The surface of the target that the binder covers is mostly helical, with one loop folded against it. The target is UDP-N-acetylglucosamine kinase, from Bacteria. Its covered face mixes three kinds of ground: a greasy, glycine-rich patch where side chains can sit close, several arginines that spread positive charge, and a cluster of aromatic residues. The loop adds exposed backbone that can take hydrogen bonds. The structures and binding effects described here are all computed estimates, and only experiments could confirm them.

Target sequence: METEKKILIIAGPNGAGKTLFATQFLPNEANCATFINADLIAAGLSPFQPELAAVGAGRLMLGMMRDYVKRGESFAFETTLSGRGYVRSIPYWQEQGYRVELFFLRLRTPEMAIQRVKQRVLEGGHDVPEPVIRRRFEAGWRNFQTVYRDLVDDWRIYDNSTEAPVLIWRGNIDE

Starting design, a minibinder of 78 residues: MKYDFDFKGLSEEEFFELLEEVIELYDEMEYEEEWEIHEDILEYLENKPIEVFEQVMEFLEEEDTGEYSLKEFFEDLF

Computed backbone of the complex, before any changes:
Amino acid sequence: METEKKILIIAGPNGAGKTLFATQFLPNEANCATFINADLIAAGLSPFQPELAAVGAGRLMLGMMRDYVKRGESFAFETTLSGRGYVRSIPYWQEQGYRVELFFLRLRTPEMAIQRVKQRVLEGGHDVPEPVIRRRFEAGWRNFQTVYRDLVDDWRIYDNSTEAPVLIWRGNIDE
Amino acid sequence: MKYDFDFKGLSEEEFFELLEEVIELYDEMEYEEEWEIHEDILEYLENKPIEVFEQVMEFLEEEDTGEYSLKEFFEDLF
């Protein structure tokens, strides 16, 4: 039986709903049961003050990703794409036989992202300073458009400004 | 592996000196070398006060100007 191994990148600004999208969407629609999220790891390690575990959670996330790639197993992770940290990783993963798919979650405005992060913090979640949210909102979209959409095998853009994600556009490298 | 960086047991001064070497060579590294160095840096930092990590990020902002950089990777990770 042919099983295509995949790496799924759940991308978008802080507050875009990446974690919820991943947990509700990936098991049922994308057939991927493994989701690696440093914020969730940090919350598991230090539930009352997850910022104290952030560096260790990042290290654990990287180690888990390395181990999955070594075993040829599928996984998903999330990122804002605000840097170019995965630009060399994606071609390497493809060389290892992975299909790399990117799901970009958009919000209409950076103010919406800021407001959603504020609500998340009130509910006990991870905080991000407003200037960082604004910078990442712009940089992630720019990097997606100018770099990442041309690297991945398949990409989709969802508007996640309302209660449910709405697919706006989809493309792949083979078209 | 082309590079053998060892961060274990370093003082902060020694750590930043080694980090400067990593910055100079980072554009030459391959995937496995990059991933290993990322994990090793975080392993050193994970038991330090958060202020040390903040100092690293400030240092990278000033010193790491490469097209592909540690600074950009850690910003994506955190």
């Amino acid at each position: 039986m042919e099983t295509e191994k995949k790496i799924l990148i759940i991308a978008g600004p802080n507050g875009a709903g990446k974690t919820l999208f991943a947990t509700q969407f990936l098991p049922n629609e994308a057939n991927c049961a493994t989701f690696i999220n440093a914020d969730l790891i940090a919350a598991g390690l230090s539930p009352f003050q997850p910022e104290l575990a952030a560096v260790g959670a990042g290290r654990l996330m990287l180690g888990m990703m390395r181990d999955y790639v070594k075993r040829g197993e599928s996984f998903a992770f999330e990122t804002t794409l605000s840097g170019r940290g995965y630009v060399r990783s994606i071609p390497y993963w493809q060389e290892q036989g992975y299909r790399v798919e990117l799901f970009f979650l958009r919000l209409r405005t950076p103010e919406m992202a800021i407001q959603r992060v504020k609500q998340r913090v009130l509910e006990g979640g991870h905080d991000v300073p407003e200037p960082v949210i604004r910078r990442r909102f712009e940089a992630g979209w720019r990097n997606f458009q100018t770099v990442y959409r041309d690297l991945v095998d398949d990409w989709r853009i969802y508007d996640n400004s309302t209660e449910a994600p709405v697919l706006i556009w989809r493309g792949n490298i083979d078209e | 592996m082309k590079y053998d960086f060892d961060f274990k047991g370093l003082s902060e001064e020694e750590f930043f000196e080694l980090l400067e070497e990593v910055i100079e060579l980072y554009d030459e590294m391959e995937y496995e070398e990059e991933w290993e160095i990322h994990e090793d840096i975080l392993e050193y930092l994970e038991n330090k006060p958060i202020e040390v990590f903040e100092q690293v990020m400030e240092f990278l902002e000033e010193e790491d100007t490469g097209e592909y950089s540690l600074k950009e990777f850690f910003e994506d990770l955190f």

In the starting design, binder helices 2 and 4 do most of the work. On helix 2, W35 packs on target L62, M65 and R66, while L42 packs on V55, G58, R59 and L62. Acidic residues of the same helix face target arginines: E34 pairs with R88, E39 with R66 and E46 with R59. On helix 4, F73 and L77 lie against the greasy patch, and E72, E75 and D76 reach the loop from L81 to G85 and the nearby R135 and R136. This design is the first reference.

The first design carries F73M. In the reference, F73 on helix 4 packs on target L62 and G85. The design scores far below the reference in the predictions, and the starting design remains the reference. The model does not place M73 reliably, so its contacts cannot be described. Methionine is also nonpolar but has no aromatic ring, and losing that ring may be the cost.

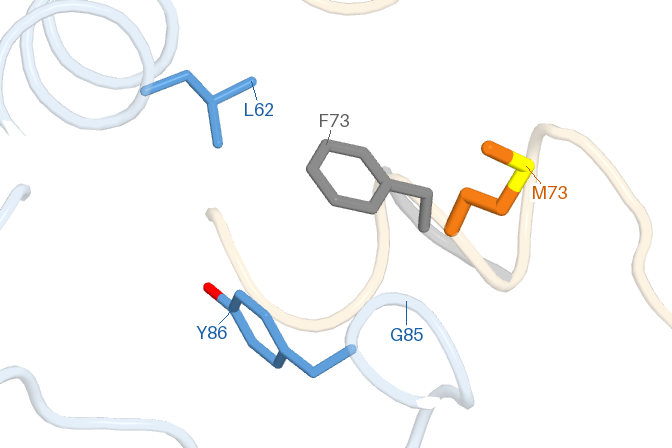
Close-up of F73M near target L62, G85 and Y86, with the old side chain in gray, the new one in orange and the target's residues in blue. Each close-up shows one of several predicted models, with close polar atoms joined by dashes; the discussion ignores those that don't recur across predictions.

The next design carries L77I. L77, also on helix 4, packs on target G58 and L62. This is a far poorer predicted binder than the reference, which is unchanged. Again the new side chain has no trustworthy position. Leucine and isoleucine match in size and polarity but branch differently, so the shape of the side chain probably matters here more than its greasiness.

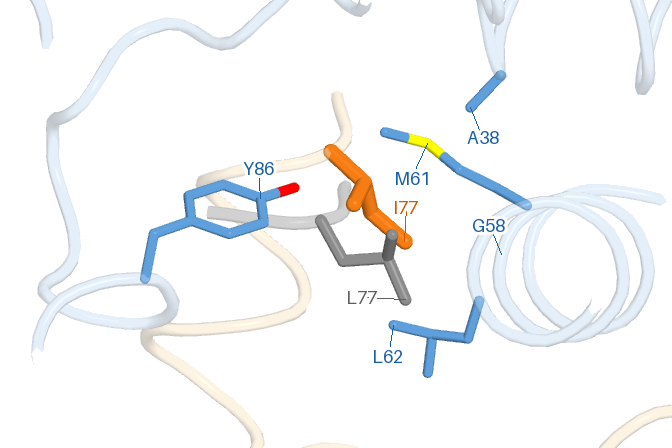
Close-up of L77I near target A38, G58, M61, L62 and Y86.

Two substitutions on helix 4 come together in the following design, E72M and D76E. The side chain of E72 hydrogen-bonds to the backbone of target R84. D76 packs on target L81, G83 and Y86, and its side chain hydrogen-bonds to the backbone of S82 and G83. The pair is computed to be strongly unfavorable, and the reference stays as it was. Neither new residue can be placed with confidence. E72M removes an acid that could hydrogen-bond, while D76E keeps the charge on a longer side chain; either change, or both, could be responsible.

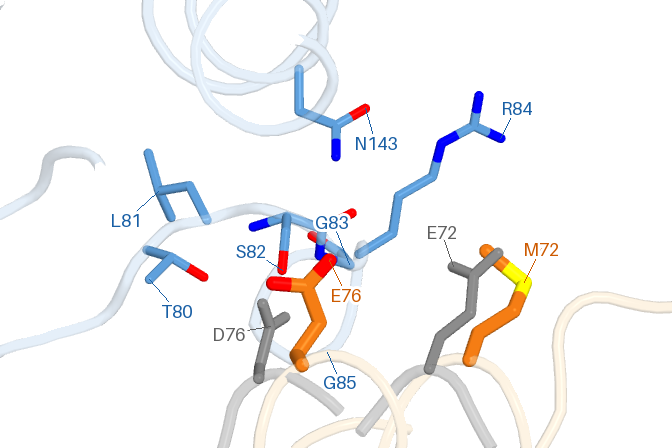
Close-up of E72M and D76E, with the variant laid onto the earlier design's pose, near target T80, L81, S82, G83, R84, G85 and N143.

H38L changes a helix 2 residue at the edge of the contact, where H38 only grazes target L62. The design is a better predicted binder than the reference and takes its place, so L38 is carried forward. L38 itself still only grazes L62. Elsewhere, the backbone of Y26 gains a hydrogen bond to target R88, E32 gains a salt bridge with R66, and W35 packs on Y86. In exchange, W35 loses its hydrogen bond to the backbone of L62, and F78 loses its packing on A54. The local contacts do not explain the gain, though a nonpolar side chain may simply suit the neighborhood of L62 better.

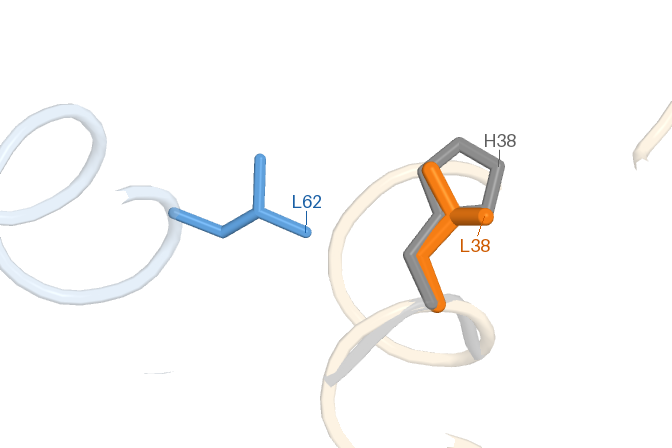
Close-up of H38L near target L62.

E43Q swaps an acid for its neutral counterpart on helix 2, at a residue that packs on target R59. The predicted effect is neutral: the design ranks level with the reference, which is kept. Q43 packs on R59 just as E43 does. The two side chains are nearly the same size, which suggests that the negative charge adds little here.

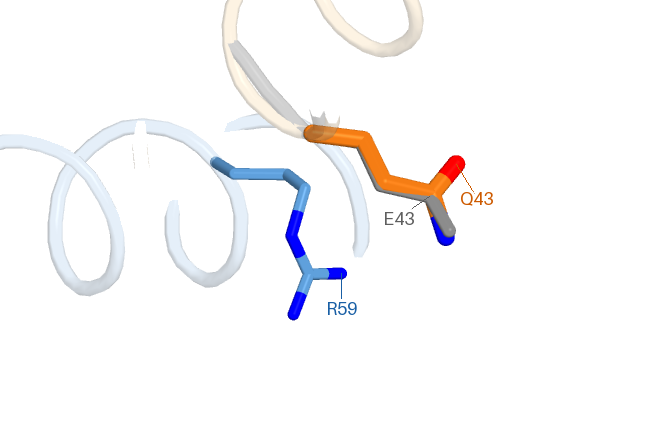
Close-up of E43Q near target R59.

L42G and D76E are tested together next. In the current reference, L42 packs on target V55 and R59. D76 packs on L81, G83 and Y86, and it hydrogen-bonds to T79 and to the backbone of each loop residue from L81 to G85. The double substitution is predicted to destabilize the complex strongly, and the reference does not change. The binder moves on the target. G42 only brushes V55 and R59, while E76 now packs on T79 and bonds to T79 and T80 instead of the loop. Y31 loses W93, E32 its salt bridge with R66, and W35 its packing on R66. Glycine has no side chain to fill the greasy patch, a likely part of the loss, but the share of each substitution cannot be separated.

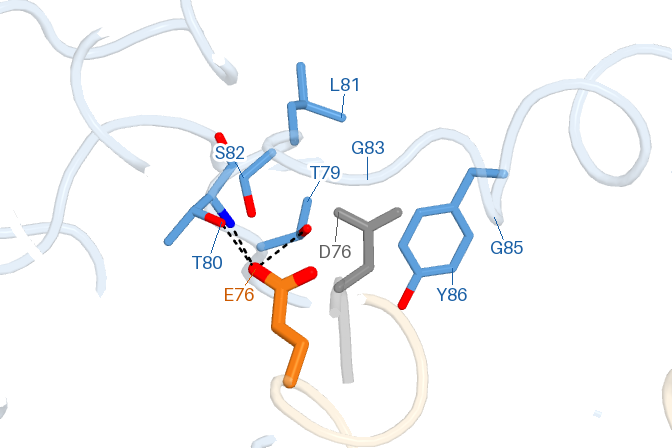
Close-up of D76E near target T79, T80, L81, S82, G83, G85 and Y86.

E39R reverses a charge in the middle of helix 2. E39 packs on target L62, its side chain hydrogen-bonds to the backbone of G63, and it forms a salt bridge with R66. The design scores below the reference, which is retained. R39 gives up all three contacts and merely skims R59. Y31 also loses its packing on W93, and both W35 and F73 lose theirs on Y86. A positive side chain among target arginines is probably repelled.

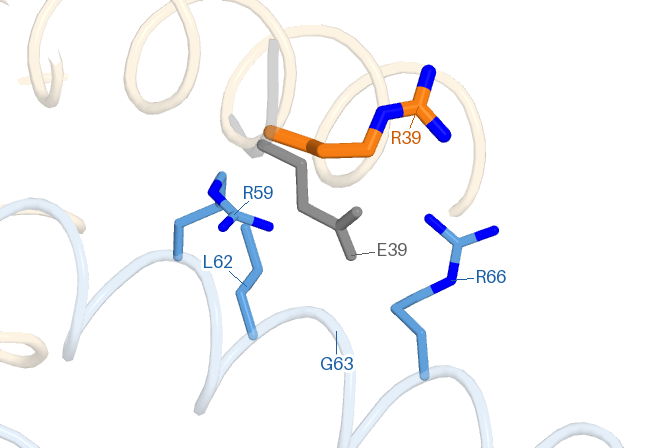
Close-up of E39R near target R59, L62, G63 and R66.

The same position appears again in a design that pairs E34Y with E39I. E34 forms a salt bridge with target R88, and E39 has the contacts just described. This pair is computed to be favorable, and the design becomes the new reference, carrying Y34 and I39 along with L38. Y34 packs on R88 and hydrogen-bonds to S89, including its backbone. I39 packs on L62 and R66. E36 now forms the salt bridge with R66 that E39 and E32 give up, W35 regains its hydrogen bond to the backbone of L62 but loses one to S89, and L42 adds packing on G58 while E46 loses V55. Tyrosine can both pack and hydrogen-bond, which may offset the lost charge pair, but the gain belongs to the two substitutions jointly.

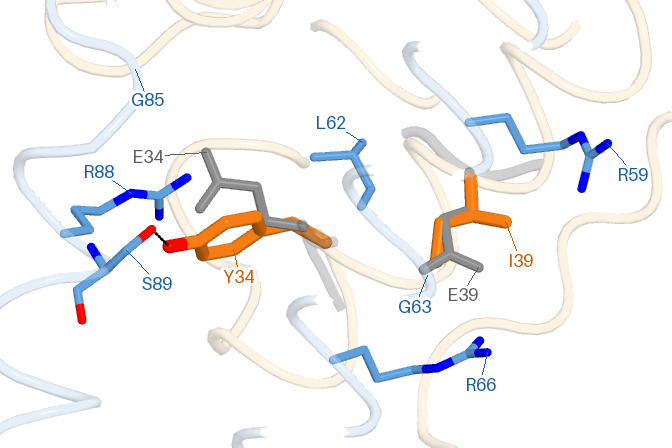
Close-up of E34Y and E39I near target R59, L62, G63, R66, G85, R88 and S89.

E28S lies on helix 1, where E28 comes only marginally near target R88. The design scores about level with the reference, and nothing is carried forward. S28 is just as marginal. A side chain this far out probably has little to lose.

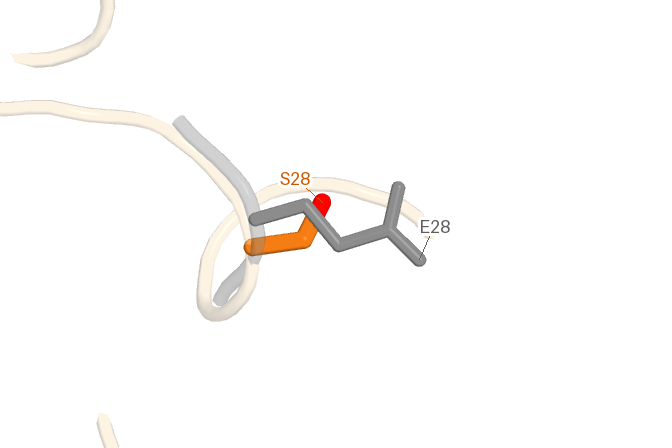
Close-up of E28S, with no target residue close enough to be drawn.

E75D shortens an acid on helix 4. E75 hydrogen-bonds to target S82, packs on S82 and G83, and forms salt bridges with R135 and R136. The predicted effect is close to nil, so the reference stands. Yet D75 keeps only a hydrogen bond from its backbone to R136. E46 regains packing on V55, and E72 loses its packing on R84. The contacts do not explain why so much can be lost at no predicted cost; the retained negative charge near two arginines may help.

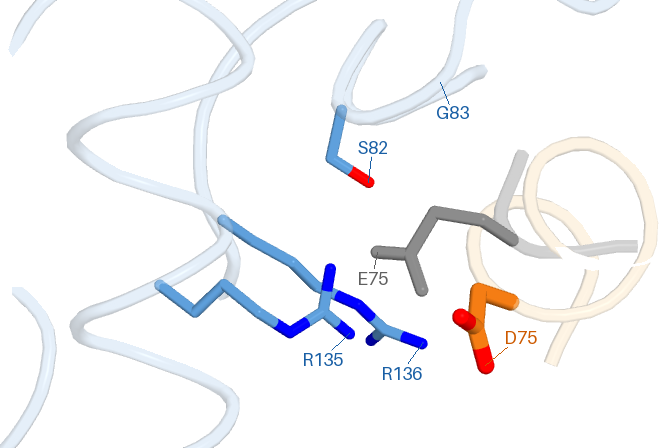
Close-up of E75D near target S82, G83, R135 and R136.

F53R places a charge on helix 3, where F53 packs on target V55. The design is a poorer predicted binder, and the reference remains. R53 still packs on V55. L42 gains packing on L62, the backbone of E75 a hydrogen bond to R136, and D76 one to the backbone of T80, while E46 loses its packing on R59 and E75 its contacts with S82. A charged side chain is probably a poor match for nonpolar V55.

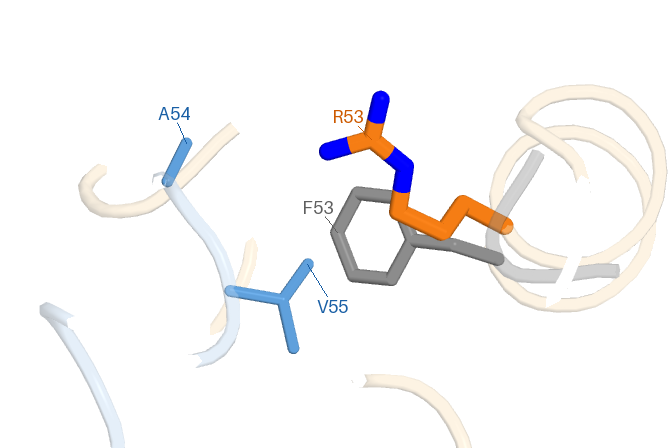
Close-up of F53R near target A54 and V55.

Y31F and E43I come together on helix 2. Y31 packs on target S89, Y92 and W93 and hydrogen-bonds to W93; E43 packs on R59. The pair is predicted to destabilize the complex, and the reference is not replaced. F31 packs on R88, S89 and Y92 but no longer meets W93, and I43 still packs on R59. L42 gains L62, whereas the backbone of D27 loses its hydrogen bond to R88 and Y34 loses those to S89. Phenylalanine lacks the hydroxyl needed to bond to W93, a plausible cause, though E43I may contribute.

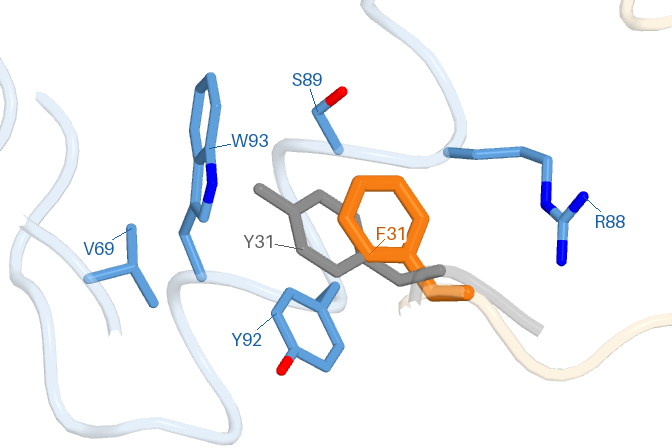
Close-up of Y31F near target V69, R88, S89, Y92 and W93.

Y31R tests the same tyrosine alone, starting from the same contacts with S89, Y92 and W93. It scores below the reference, which is kept. R31 packs only on Y92, and W35 loses its packing on W93. Arginine has no aromatic ring to offer this aromatic cluster, which probably accounts for some of the loss.

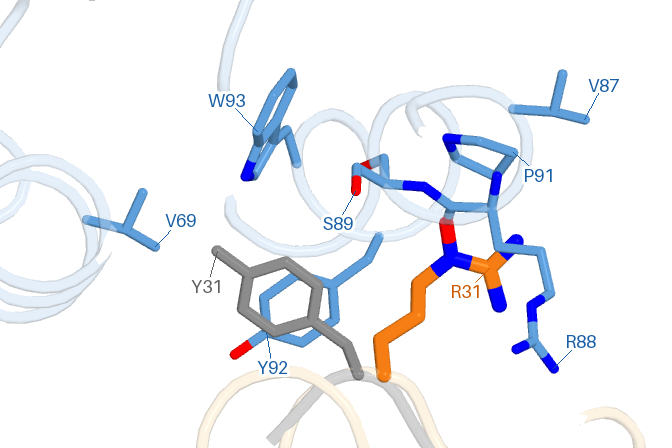
Close-up of Y31R near target V69, V87, R88, S89, P91, Y92 and W93.

E46F replaces an acid near the end of helix 2. E46 packs on target G56 and R59 and forms a salt bridge with R59. The substitution is computed to be highly unfavorable, and the reference holds. F46 packs on L52 and G56, and binder I50 picks up packing on target E51. Y31 trades W93 for R88 and S89, and the backbone of D27 loses R88. Phenylalanine cannot pair with the charge of R59, which is the likeliest cost.

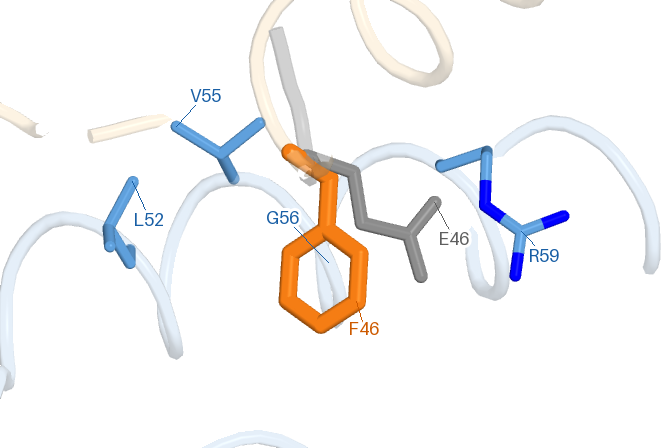
Close-up of E46F near target L52, V55, G56 and R59.

L45R and E46Q are made together on helix 2. L45 barely reaches target V55, and E46 has the contacts given above. The design scores far below the reference, which stays in place. The model gives no dependable position for either new residue. Adding a positive charge and removing a negative one both run against the charge of nearby R59, but the two effects cannot be told apart.

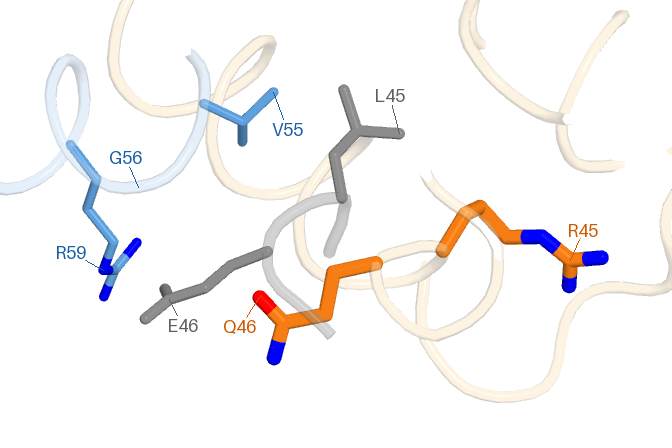
Close-up of L45R and E46Q near target V55, G56 and R59.

The best design overall is therefore the one carrying H38L, E34Y and E39I, and it is a far better predicted binder than the starting design.

Final design: MKYDFDFKGLSEEEFFELLEEVIELYDEMEYEEYWEILIDILEYLENKPIEVFEQVMEFLEEEDTGEYSLKEFFEDLF

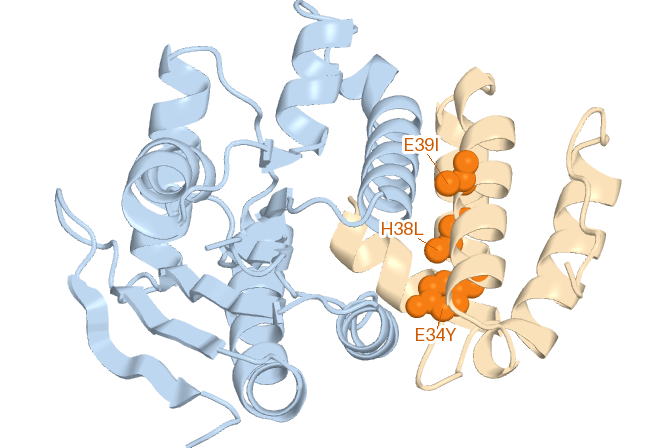
The whole final complex, with the target in pale blue, the binder in pale orange and the side chains that differ from the start shown as orange spheres.

The predictions favor a binder that treats this surface as three regions. The greasy patch around target V55, G58 and L62 wants nonpolar side chains of particular shape. F73 and L77 are each predicted to tolerate even a conservative swap badly, and an arginine in place of F53 is unfavorable. L42 probably belongs with them, although glycine there was tried only alongside D76E.

Next to the arginines, the need for an acid depends on position. E46, which pairs with R59, looks important: phenylalanine alone is strongly unfavorable, and glutamine fails in company with L45R. At 43, glutamine serves as well as glutamate, and at 75 the shorter aspartate does too. Position 39 does not accept arginine, while isoleucine appears in the best design, so a nonpolar side chain can work there, at least beside Y34.

Around S89, Y92 and W93, the predictions favor tyrosine at 31, since arginine is worse alone and phenylalanine is worse in a pair. Tyrosine at 34 also fits, with its credit shared with I39. Toward the loop, D76 is best left alone, as glutamate fails in both pairs that contain it, and E72 is a sensible residue to keep, though it was never tested by itself. At the rim, L38 helps for reasons the contacts do not show, and position 28 seems free to vary. Above all, the predictions advise against placing new positive charge on this face and against reshaping the side chains that fill its greasy patch.